Engineer: The target is poly(3-hydroxybutyrate) depolymerase from Aeromonas: MFLYEPRSSGSLSTIQISRQHQLGLAGARLAAEAIAADLASNYQLDMEWSEAHLLEFKGSGVEGSLTLGESQLELEVNLGLFLLPLRSTLEQEILDYMAHRIPCPAG

The starting nanobody, numbered sequentially, is: QVQLVETGGGLVQAGGSLRLSCAASGNSYIIYAMGWYRQAPGKQRELVAAILSDGITKYADSVQGRFTISRDNAKNAVYLQMNSLTPEDTAVYFCNARAYRPGRLGRPLEYWGQGTQVTVSS

Co-folded model of the target and the binder:
């Protein structure tokens, strides 16, 4: 009998997004700095580069990290209890935002 | 912008009951949580009860079993039934709403009522 599990069910309080790019590490760092500035302005977040390619953030009922790679970005956002009803809304808005700021490579 | 109007506070003898009501008005926002906090003189404001838009409730340990929070989605209103009141429940009770403005990573916002006094006498 075959059981299909379409995705690993992470915590319902966690948003995980992987995004491909063609910016390289240096370009990804510049994009991440711009994204961090926007998020800090909109969400009152405390942000810190804890490693050269790892941005950590916390505030406004969320915490998480953005990890930079040569050809992909990995975003993790952990939601506090009160934001759980917004999980799918927030995930979609983050996906839309990233699509505008970091175009997906063709093919 | 969300406006919160609280009613139902007052003076009651120990063992008695009160029902607080809070109605939210405003537009362009999703209210994803509502509830009550309370603050007694000289103490920090503390969560009493909250109800999320999906119906999940949370209570402070000190009120569990005595207080019941409920919501009327059609009216954007939340109610707190407070039973078996004791003098330790005396405080100003503040309605709280957590709202979200959709679009371009809209930001969560927190709104507070002006508070209603609950006084429980011996």
């Amino acid at each position: 009998m075959f059981l299909y599990e379409p995705r690993s069910s992470g915590s319902l309080s966690t948003i995980q997004i992987s995004r491909q790019h063609q910016l390289g590490l240096a370009g990804a760092r510049l994009a991440a700095e711009a994204i961090a500035a926007d998020l800090a302005s909109n969400y009152q977040l405390d942000m810190e580069w804890s490693e050269a390619h790892l941005l950590e953030f916390k505030g406004s009922g969320v915490e998480g990290s953005l990890t930079l790679g040569e050809s992909q970005l990995e975003l993790e956002v952990n939601l506090g209890l009160f934001l759980l009803p917004l999980r799918s809304t927030l995930e979609q808005e983050i996906l839309d935002y990233m699509a505008h700021r970091i175009p997906c490579p063709a093919g | 912008q969300v406006q919160l109007v609280e009613t139902g506070g007052g003076l009651v003898q120990a063992g008695g009951s009160l029902r607080l009501s809070c109605a939210a008005s405003g537009n362009s926002y999703i209210i994803y949580a509502m509830g009550w906090y309370r603050q007694a003189p000289g103490k920090q404001r503390e969560l009493v009860a909250a109800i999320l838009s999906d119906g999940i409730t949370k209570y402070a340990d000190s009120v569990q079993g005595r207080f019941t929070i409920s919501r009327d989605n059609a009216k954007n209103a939340v109610y707190l039934q407070m039973n078996s009141l004791t003098p330790e429940d005396t405080a100003v009770y503040f309605c709280n709403a957590r709202a979200y403005r959709p679009g371009r990573l809209g930001r969560p916002l927190e709104y507070w009522g002006q508070g209603t006094q609950v006084t429980v006498s011996s």

Analyst: All structures and binding outcomes here are computed rather than measured.

Engineer: The first trial makes Ser53Gln and Tyr100Phe in the binder. Ser53 grazes target Pro85, while Tyr100, in CDR3, packs against target Leu86, Thr89 and Leu90 and hydrogen-bonds to Glu93.

Analyst: The pair is predicted to be very harmful, with no reliable pose. Phenylalanine lacks the hydroxyl for that bond, a plausible cause, though Gln53 may contribute.

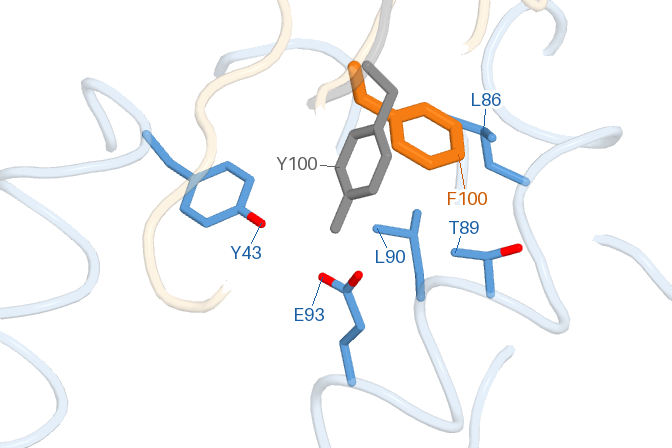
Tyr100Phe overlaid on the parent's pose by target Leu86 and Glu93, with the old side chain gray, the new orange and target residues blue. In every panel, a dashed line is a polar contact in that particular model; a bond that most other predictions lack is treated as absent in the text.

Engineer: What about Arg104Leu and Leu105Pro in CDR3? Arg104 has little contact; Leu105 meets target Tyr43, Glu93, Ile94 and Tyr97, its backbone hydrogen-bonding to the first two.

Analyst: They are predicted to impair binding. The pose is uncertain, but proline lacks an amide hydrogen and may disrupt that backbone bonding.

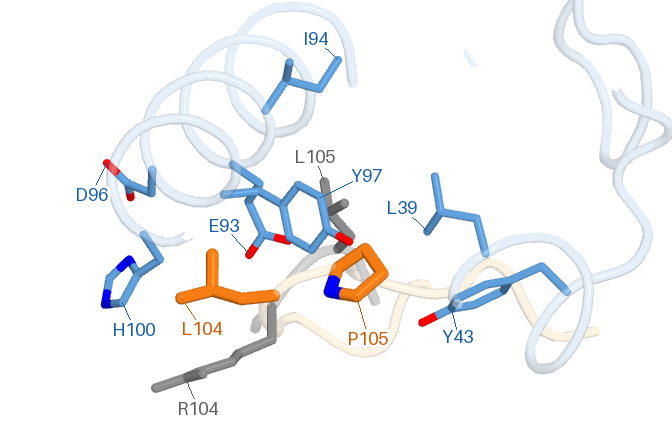
Leu105Pro and Arg104Leu near target Tyr43, Glu93 and Tyr97.

Engineer: And Arg98Gln with Tyr100Asp? Arg98, in CDR3, rests against target Phe82, and Tyr100 bonds to target Glu93.

Analyst: These are predicted to impair binding severely, leaving no dependable pose. Aspartate removes the ring and might repel target Glu93.

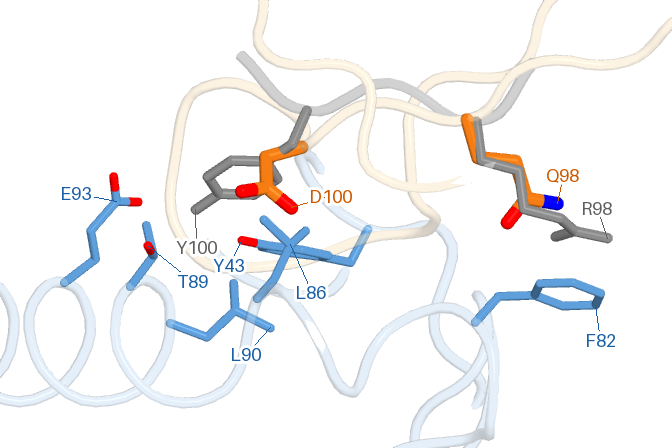
Tyr100Asp and Arg98Gln on the parent's pose, with target Phe82 and Glu93.

Engineer: Next come Tyr32Asn, Asp54Phe and Arg104Lys. Tyr32, in CDR1, lies against target Phe82, Leu83 and Leu86; the other two make only glancing contact.

Analyst: The set is predicted to be very harmful. No convincing complex emerges; small, polar asparagine may cover that hydrophobic patch poorly.

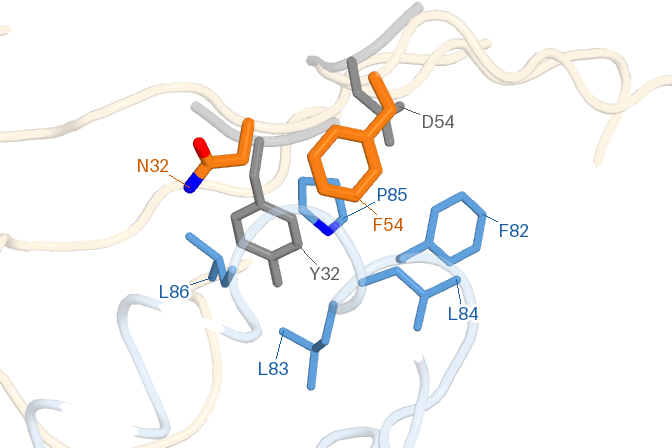
Tyr32Asn and Asp54Phe on the parent's pose, beside target Phe82 through Leu86.

Engineer: Tyr32Gln with Tyr100Phe changes both binder tyrosines touching target Leu86. What happens?

Analyst: Predicted binding is greatly impaired, and the pose is unresolved. Losing either the ring at 32 or the hydroxyl at 100 could be responsible.

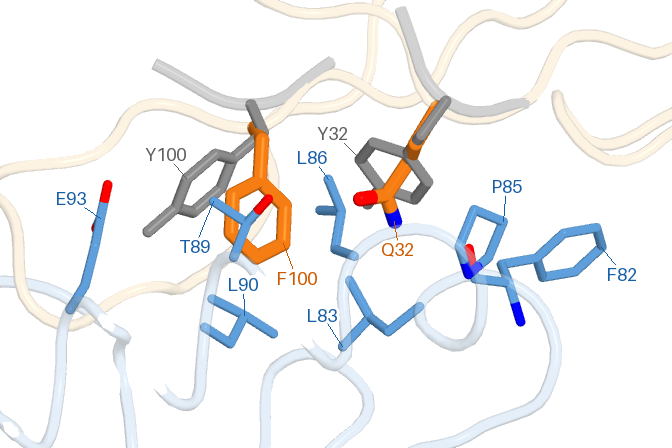
Tyr100Phe and Tyr32Gln on the parent's pose, with target Phe82, Leu86 and Glu93.

Engineer: How about Leu52Ile and Leu105Val? Leu52, in CDR2, touches target Phe82 and Pro85, while Leu105 reaches target Tyr43 and Tyr97.

Analyst: They are predicted to be very harmful, with no trustworthy pose. Both replacements branch close to the backbone, so shape may matter beyond hydrophobicity.

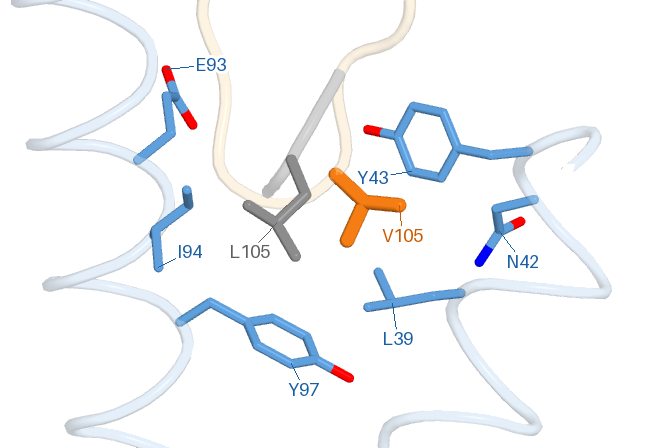
Leu105Val among target Tyr43, Glu93, Ile94 and Tyr97.

Engineer: Now Tyr32Phe, Arg104Pro and Pro108Phe. Tyr32 covers the target's Phe82 patch, Arg104 skims target Asn42 and Glu93, and Pro108, in CDR3, touches target Leu83.

Analyst: This combination is predicted to improve binding and becomes the parent. Phe32 keeps the same partners, Pro104 stays peripheral, and Phe108 reaches target Tyr43, Ser60, Leu83 and Leu90. Binder Tyr100 gains a hydrogen bond to target Tyr43, while binder Leu105 loses its backbone bonds. Broader packing at 108 may explain the gain, though no mutation is isolated.

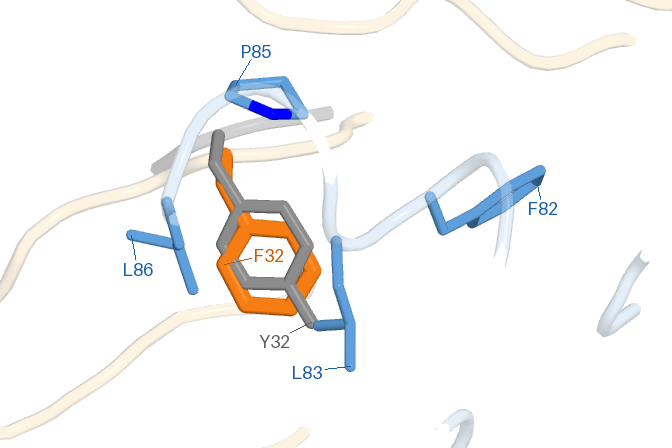
Tyr32Phe beside target Phe82, Leu83 and Leu86.

Engineer: What do Leu105Tyr and Arg107Thr do? Leu105 now contacts target Asp38, Leu39, Asn42, Tyr43 and Tyr97; Arg107 brushes target Ser41 through Tyr43.

Analyst: They are predicted to be harmful. Tyr105 hydrogen-bonds to target Asp38 but leaves Leu39, Tyr43 and Tyr97, and Thr107 makes no lasting contact. Binder Tyr100 and Phe108 also lose interactions with target Tyr43. The new bond probably cannot repay the lost packing.

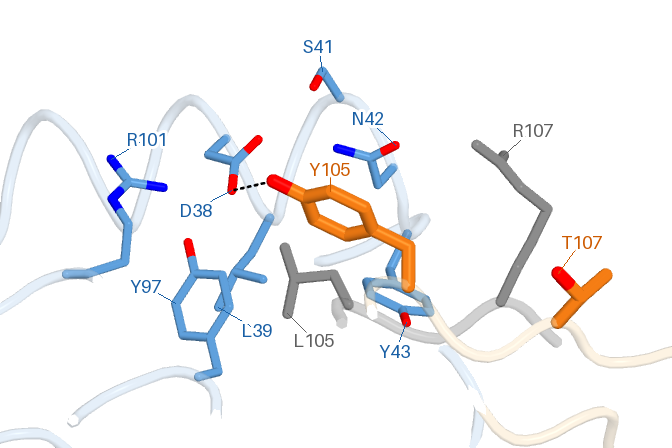
Leu105Tyr and Arg107Thr near target Asp38, Asn42 and Tyr43.

Engineer: And Leu52Ala with Tyr100Ser? Leu52 sits against target Leu81, Phe82 and Pro85; Tyr100 bonds to target Tyr43 and Glu93.

Analyst: The pair is predicted to impair binding sharply. The binder cannot be placed confidently, perhaps because both shorter side chains leave gaps.

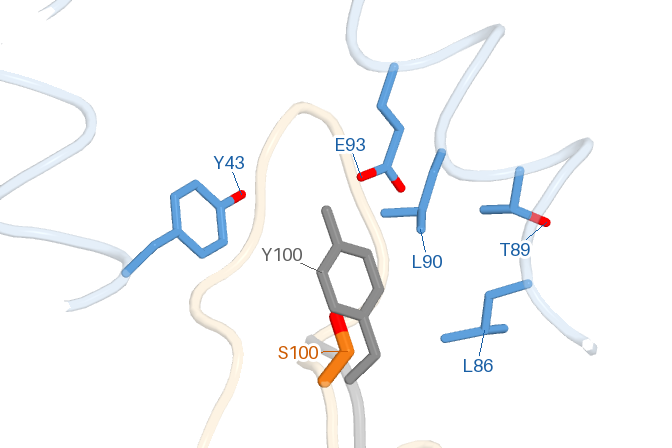
Tyr100Ser with target Tyr43, Leu86 and Glu93.

Engineer: Next are Tyr100Arg and Phe108Asn, replacing rings that both contact target Tyr43 and Leu90.

Analyst: These are predicted to be very harmful, with no settled pose. Two polar replacements probably give up too much hydrophobic contact.

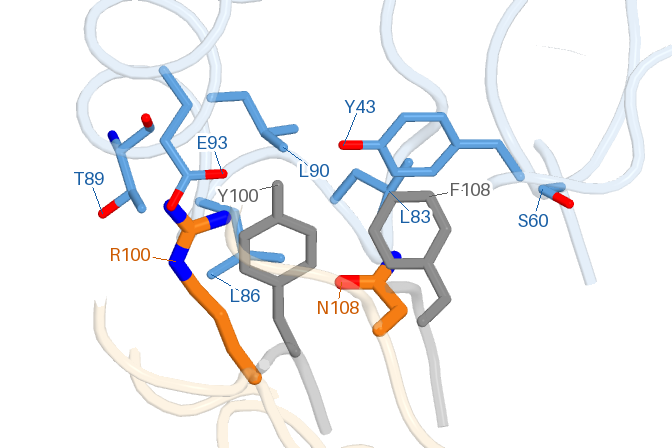
Tyr100Arg and Phe108Asn on the parent's pose, with target Tyr43, Leu90 and Glu93.

Engineer: What about Phe32Tyr and Asp54Asn? Phe32 meets target Phe82, Leu83 and Leu86; Asp54, in CDR2, just reaches target Pro85.

Analyst: They are predicted to be helpful, and both carry forward. Tyr32 keeps those contacts and Asn54 settles against target Pro85, although binder Tyr100 loses its bond to target Tyr43 and binder Leu105 loses some packing. A neutral amide may suit nonpolar proline better than a charge does, but the restored hydroxyl could also count.

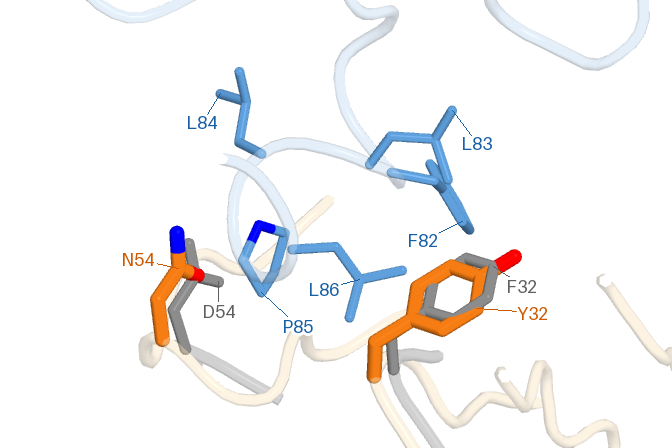
Phe32Tyr and Asp54Asn beside target Phe82, Pro85 and Leu86.

Engineer: Then Thr57Ile in CDR2 and Pro104Gly in CDR3, where neither old residue holds a target contact?

Analyst: The pair is predicted to improve binding, giving a new parent. Ile57 makes no persistent contact and Gly104 only grazes target Glu93, so contacts don't explain the gain.

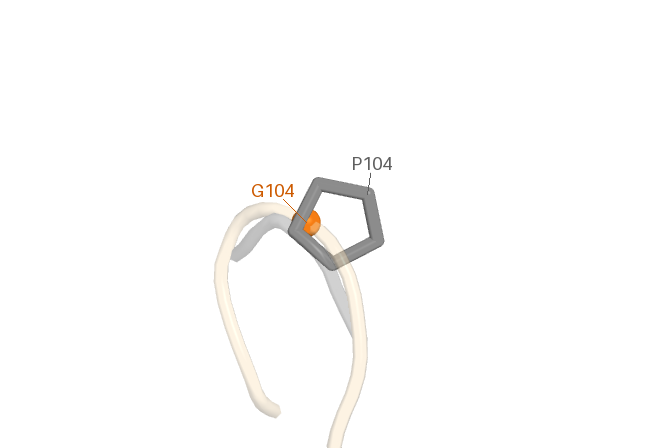
Pro104Gly, with no target residue near enough to draw.

Engineer: Consider Arg98Tyr, Tyr100Trp and Phe108Leu. Arg98 touches target Phe82, Tyr100 bonds to target Glu93, and Phe108 contacts target Tyr43, Leu83 and Leu90.

Analyst: Together they are predicted to be very harmful. Tyr98 still meets target Phe82, but Trp100 bonds to target Tyr43 instead of Glu93. Leu108 gains a backbone bond to target Asn42 and loses Leu90. Either loss could matter, as could removing the arginine.

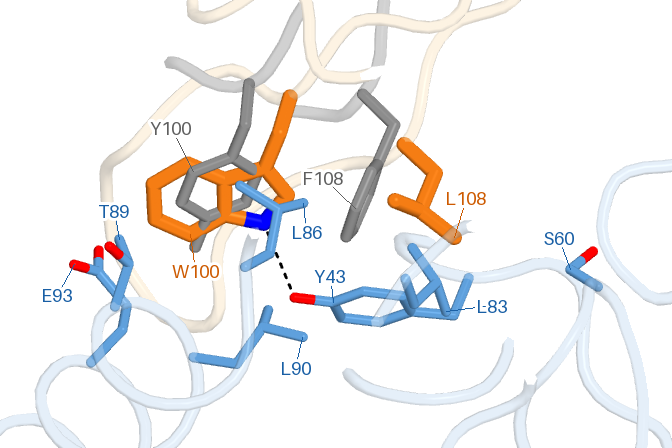
Tyr100Trp and Phe108Leu among target Tyr43, Leu90 and Glu93.

Engineer: What if only Arg98Tyr and Phe108Leu are made, at those same contacts?

Analyst: Predicted binding is again severely impaired, now without a credible pose. The damage therefore doesn't require tryptophan at 100.

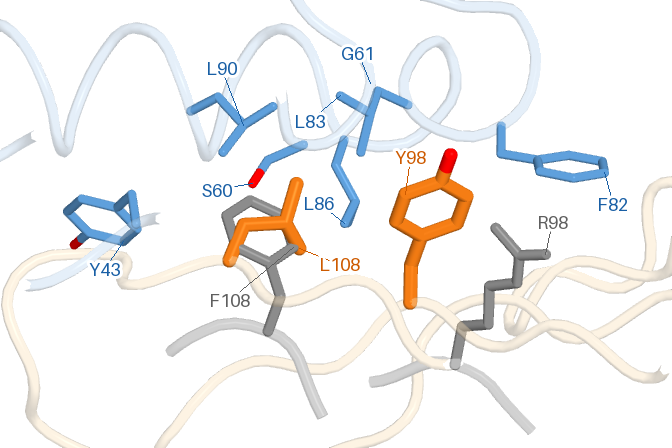
Phe108Leu and Arg98Tyr near target Phe82, Leu83 and Leu90.

Engineer: How do Tyr32Trp and Leu52Ile fare? Both old residues touch target Phe82, and Leu52 also meets target Leu81.

Analyst: They are predicted to impair binding greatly. Trp32 keeps its partners, but Ile52 loses target Leu81, and binder Ala33, Ala50 and Arg98 all lose target Phe82. Added bulk or altered branching may spoil the fit around that ring.

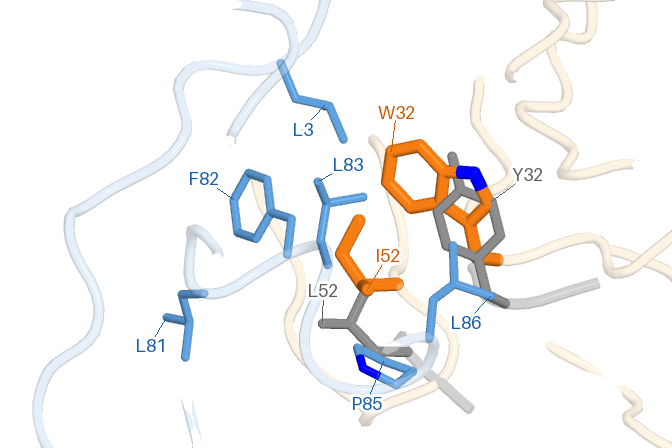
Tyr32Trp and Leu52Ile by target Leu81, Phe82 and Pro85.

Engineer: And Arg98Trp with Phe108Leu, replacing side chains against target Phe82 and Leu90 respectively?

Analyst: This is predicted to be very harmful. Trp98 has no stable contact, and Leu108 keeps target Tyr43 and Leu83 but misses Leu90. Leucine may be too short, though it is never tried apart from a mutation at 98.

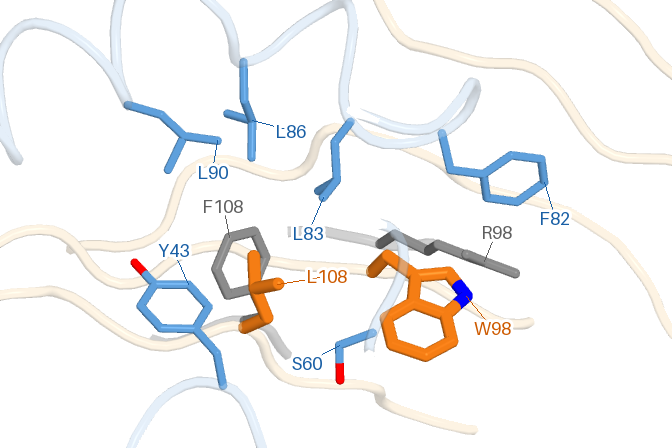
Phe108Leu and Arg98Trp with target Tyr43, Phe82 and Leu90.

Engineer: Now Tyr100Leu, Pro102Leu and Leu105Phe. Tyr100 bonds to target Glu93, which Pro102 skims, and Leu105 rests on target Asn42 and Tyr97.

Analyst: The set is predicted to impair binding heavily. Leu100 keeps target Leu86 and Leu90 but loses Thr89 and Glu93, which Leu102 merely brushes. Phe105 contacts target Leu39, Tyr43 and Tyr97, apparently without making up for the missing polar interaction.

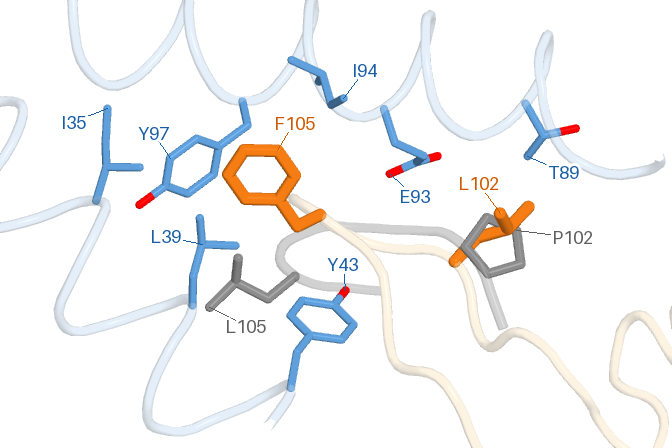
Leu105Phe and Pro102Leu near target Tyr43, Glu93 and Tyr97.

Engineer: What about Tyr100Arg and Gly106Leu? Tyr100 lies along the target helix bearing Glu93, and the Gly106 backbone bonds to target Tyr43.

Analyst: They are predicted to be harmless but no improvement, so the parent stays. Arg100 forms a salt bridge with target Glu93 and touches Leu86, while Leu106 packs against target Tyr43 and Val62. Binder Leu105 also regains target Glu93 and Ile94. These gains may offset the lost ring; unlike the earlier Tyr100Arg variant, this one retains Phe108.

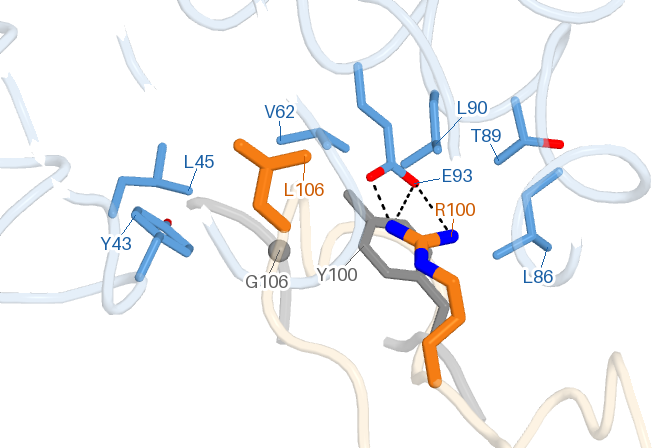
Tyr100Arg and Gly106Leu with target Tyr43, Val62 and Glu93.

Engineer: Which design is best overall?

Analyst: The parent carrying Asp54Asn, Thr57Ile, Arg104Gly and Pro108Phe, which has a confidently modelled interface and is predicted to bind far better than the start: QVQLVETGGGLVQAGGSLRLSCAASGNSYIIYAMGWYRQAPGKQRELVAAILSNGIIKYADSVQGRFTISRDNAKNAVYLQMNSLTPEDTAVYFCNARAYRPGGLGRFLEYWGQGTQVTVSS

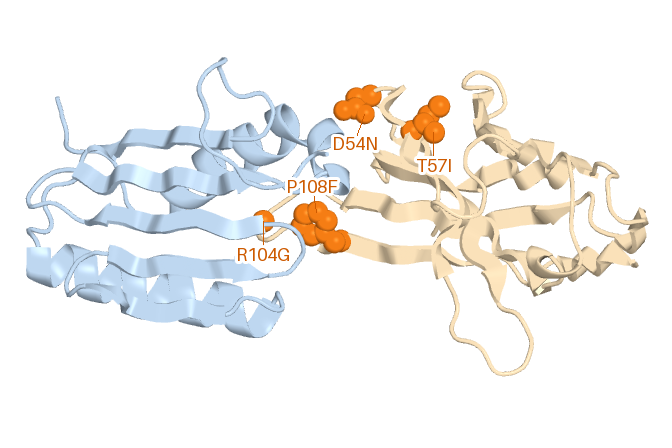
The final complex, target pale blue and binder pale orange, with side chains that differ from the start as orange spheres.

Engineer: What does this target want from a binder?

Analyst: The predictions favor a close fit around the hydrophobic stretch from target Leu81 to Leu86. The binder supplies it with tyrosine or phenylalanine at 32, small Ala33 and Ala50, Leu52, neutral Asn54, Ile56 and Arg98.

In CDR3, they favor a side chain at 100 that both packs and bonds to target Glu93: tyrosine, or arginine alongside Leu106 and Phe108. They also favor leucine at 105, backbone bonds from Gly103 and Gly106 to target Glu93 and Tyr43, and an aromatic ring at 108 spanning target Tyr43, Leu83 and Leu90.

They disfavor amides or tryptophan at 32, alanine or isoleucine at 52, replacing Arg98 or Leu105, and losing the bond from position 100 to target Glu93. Every trial combines mutations, so each single-position preference remains an inference.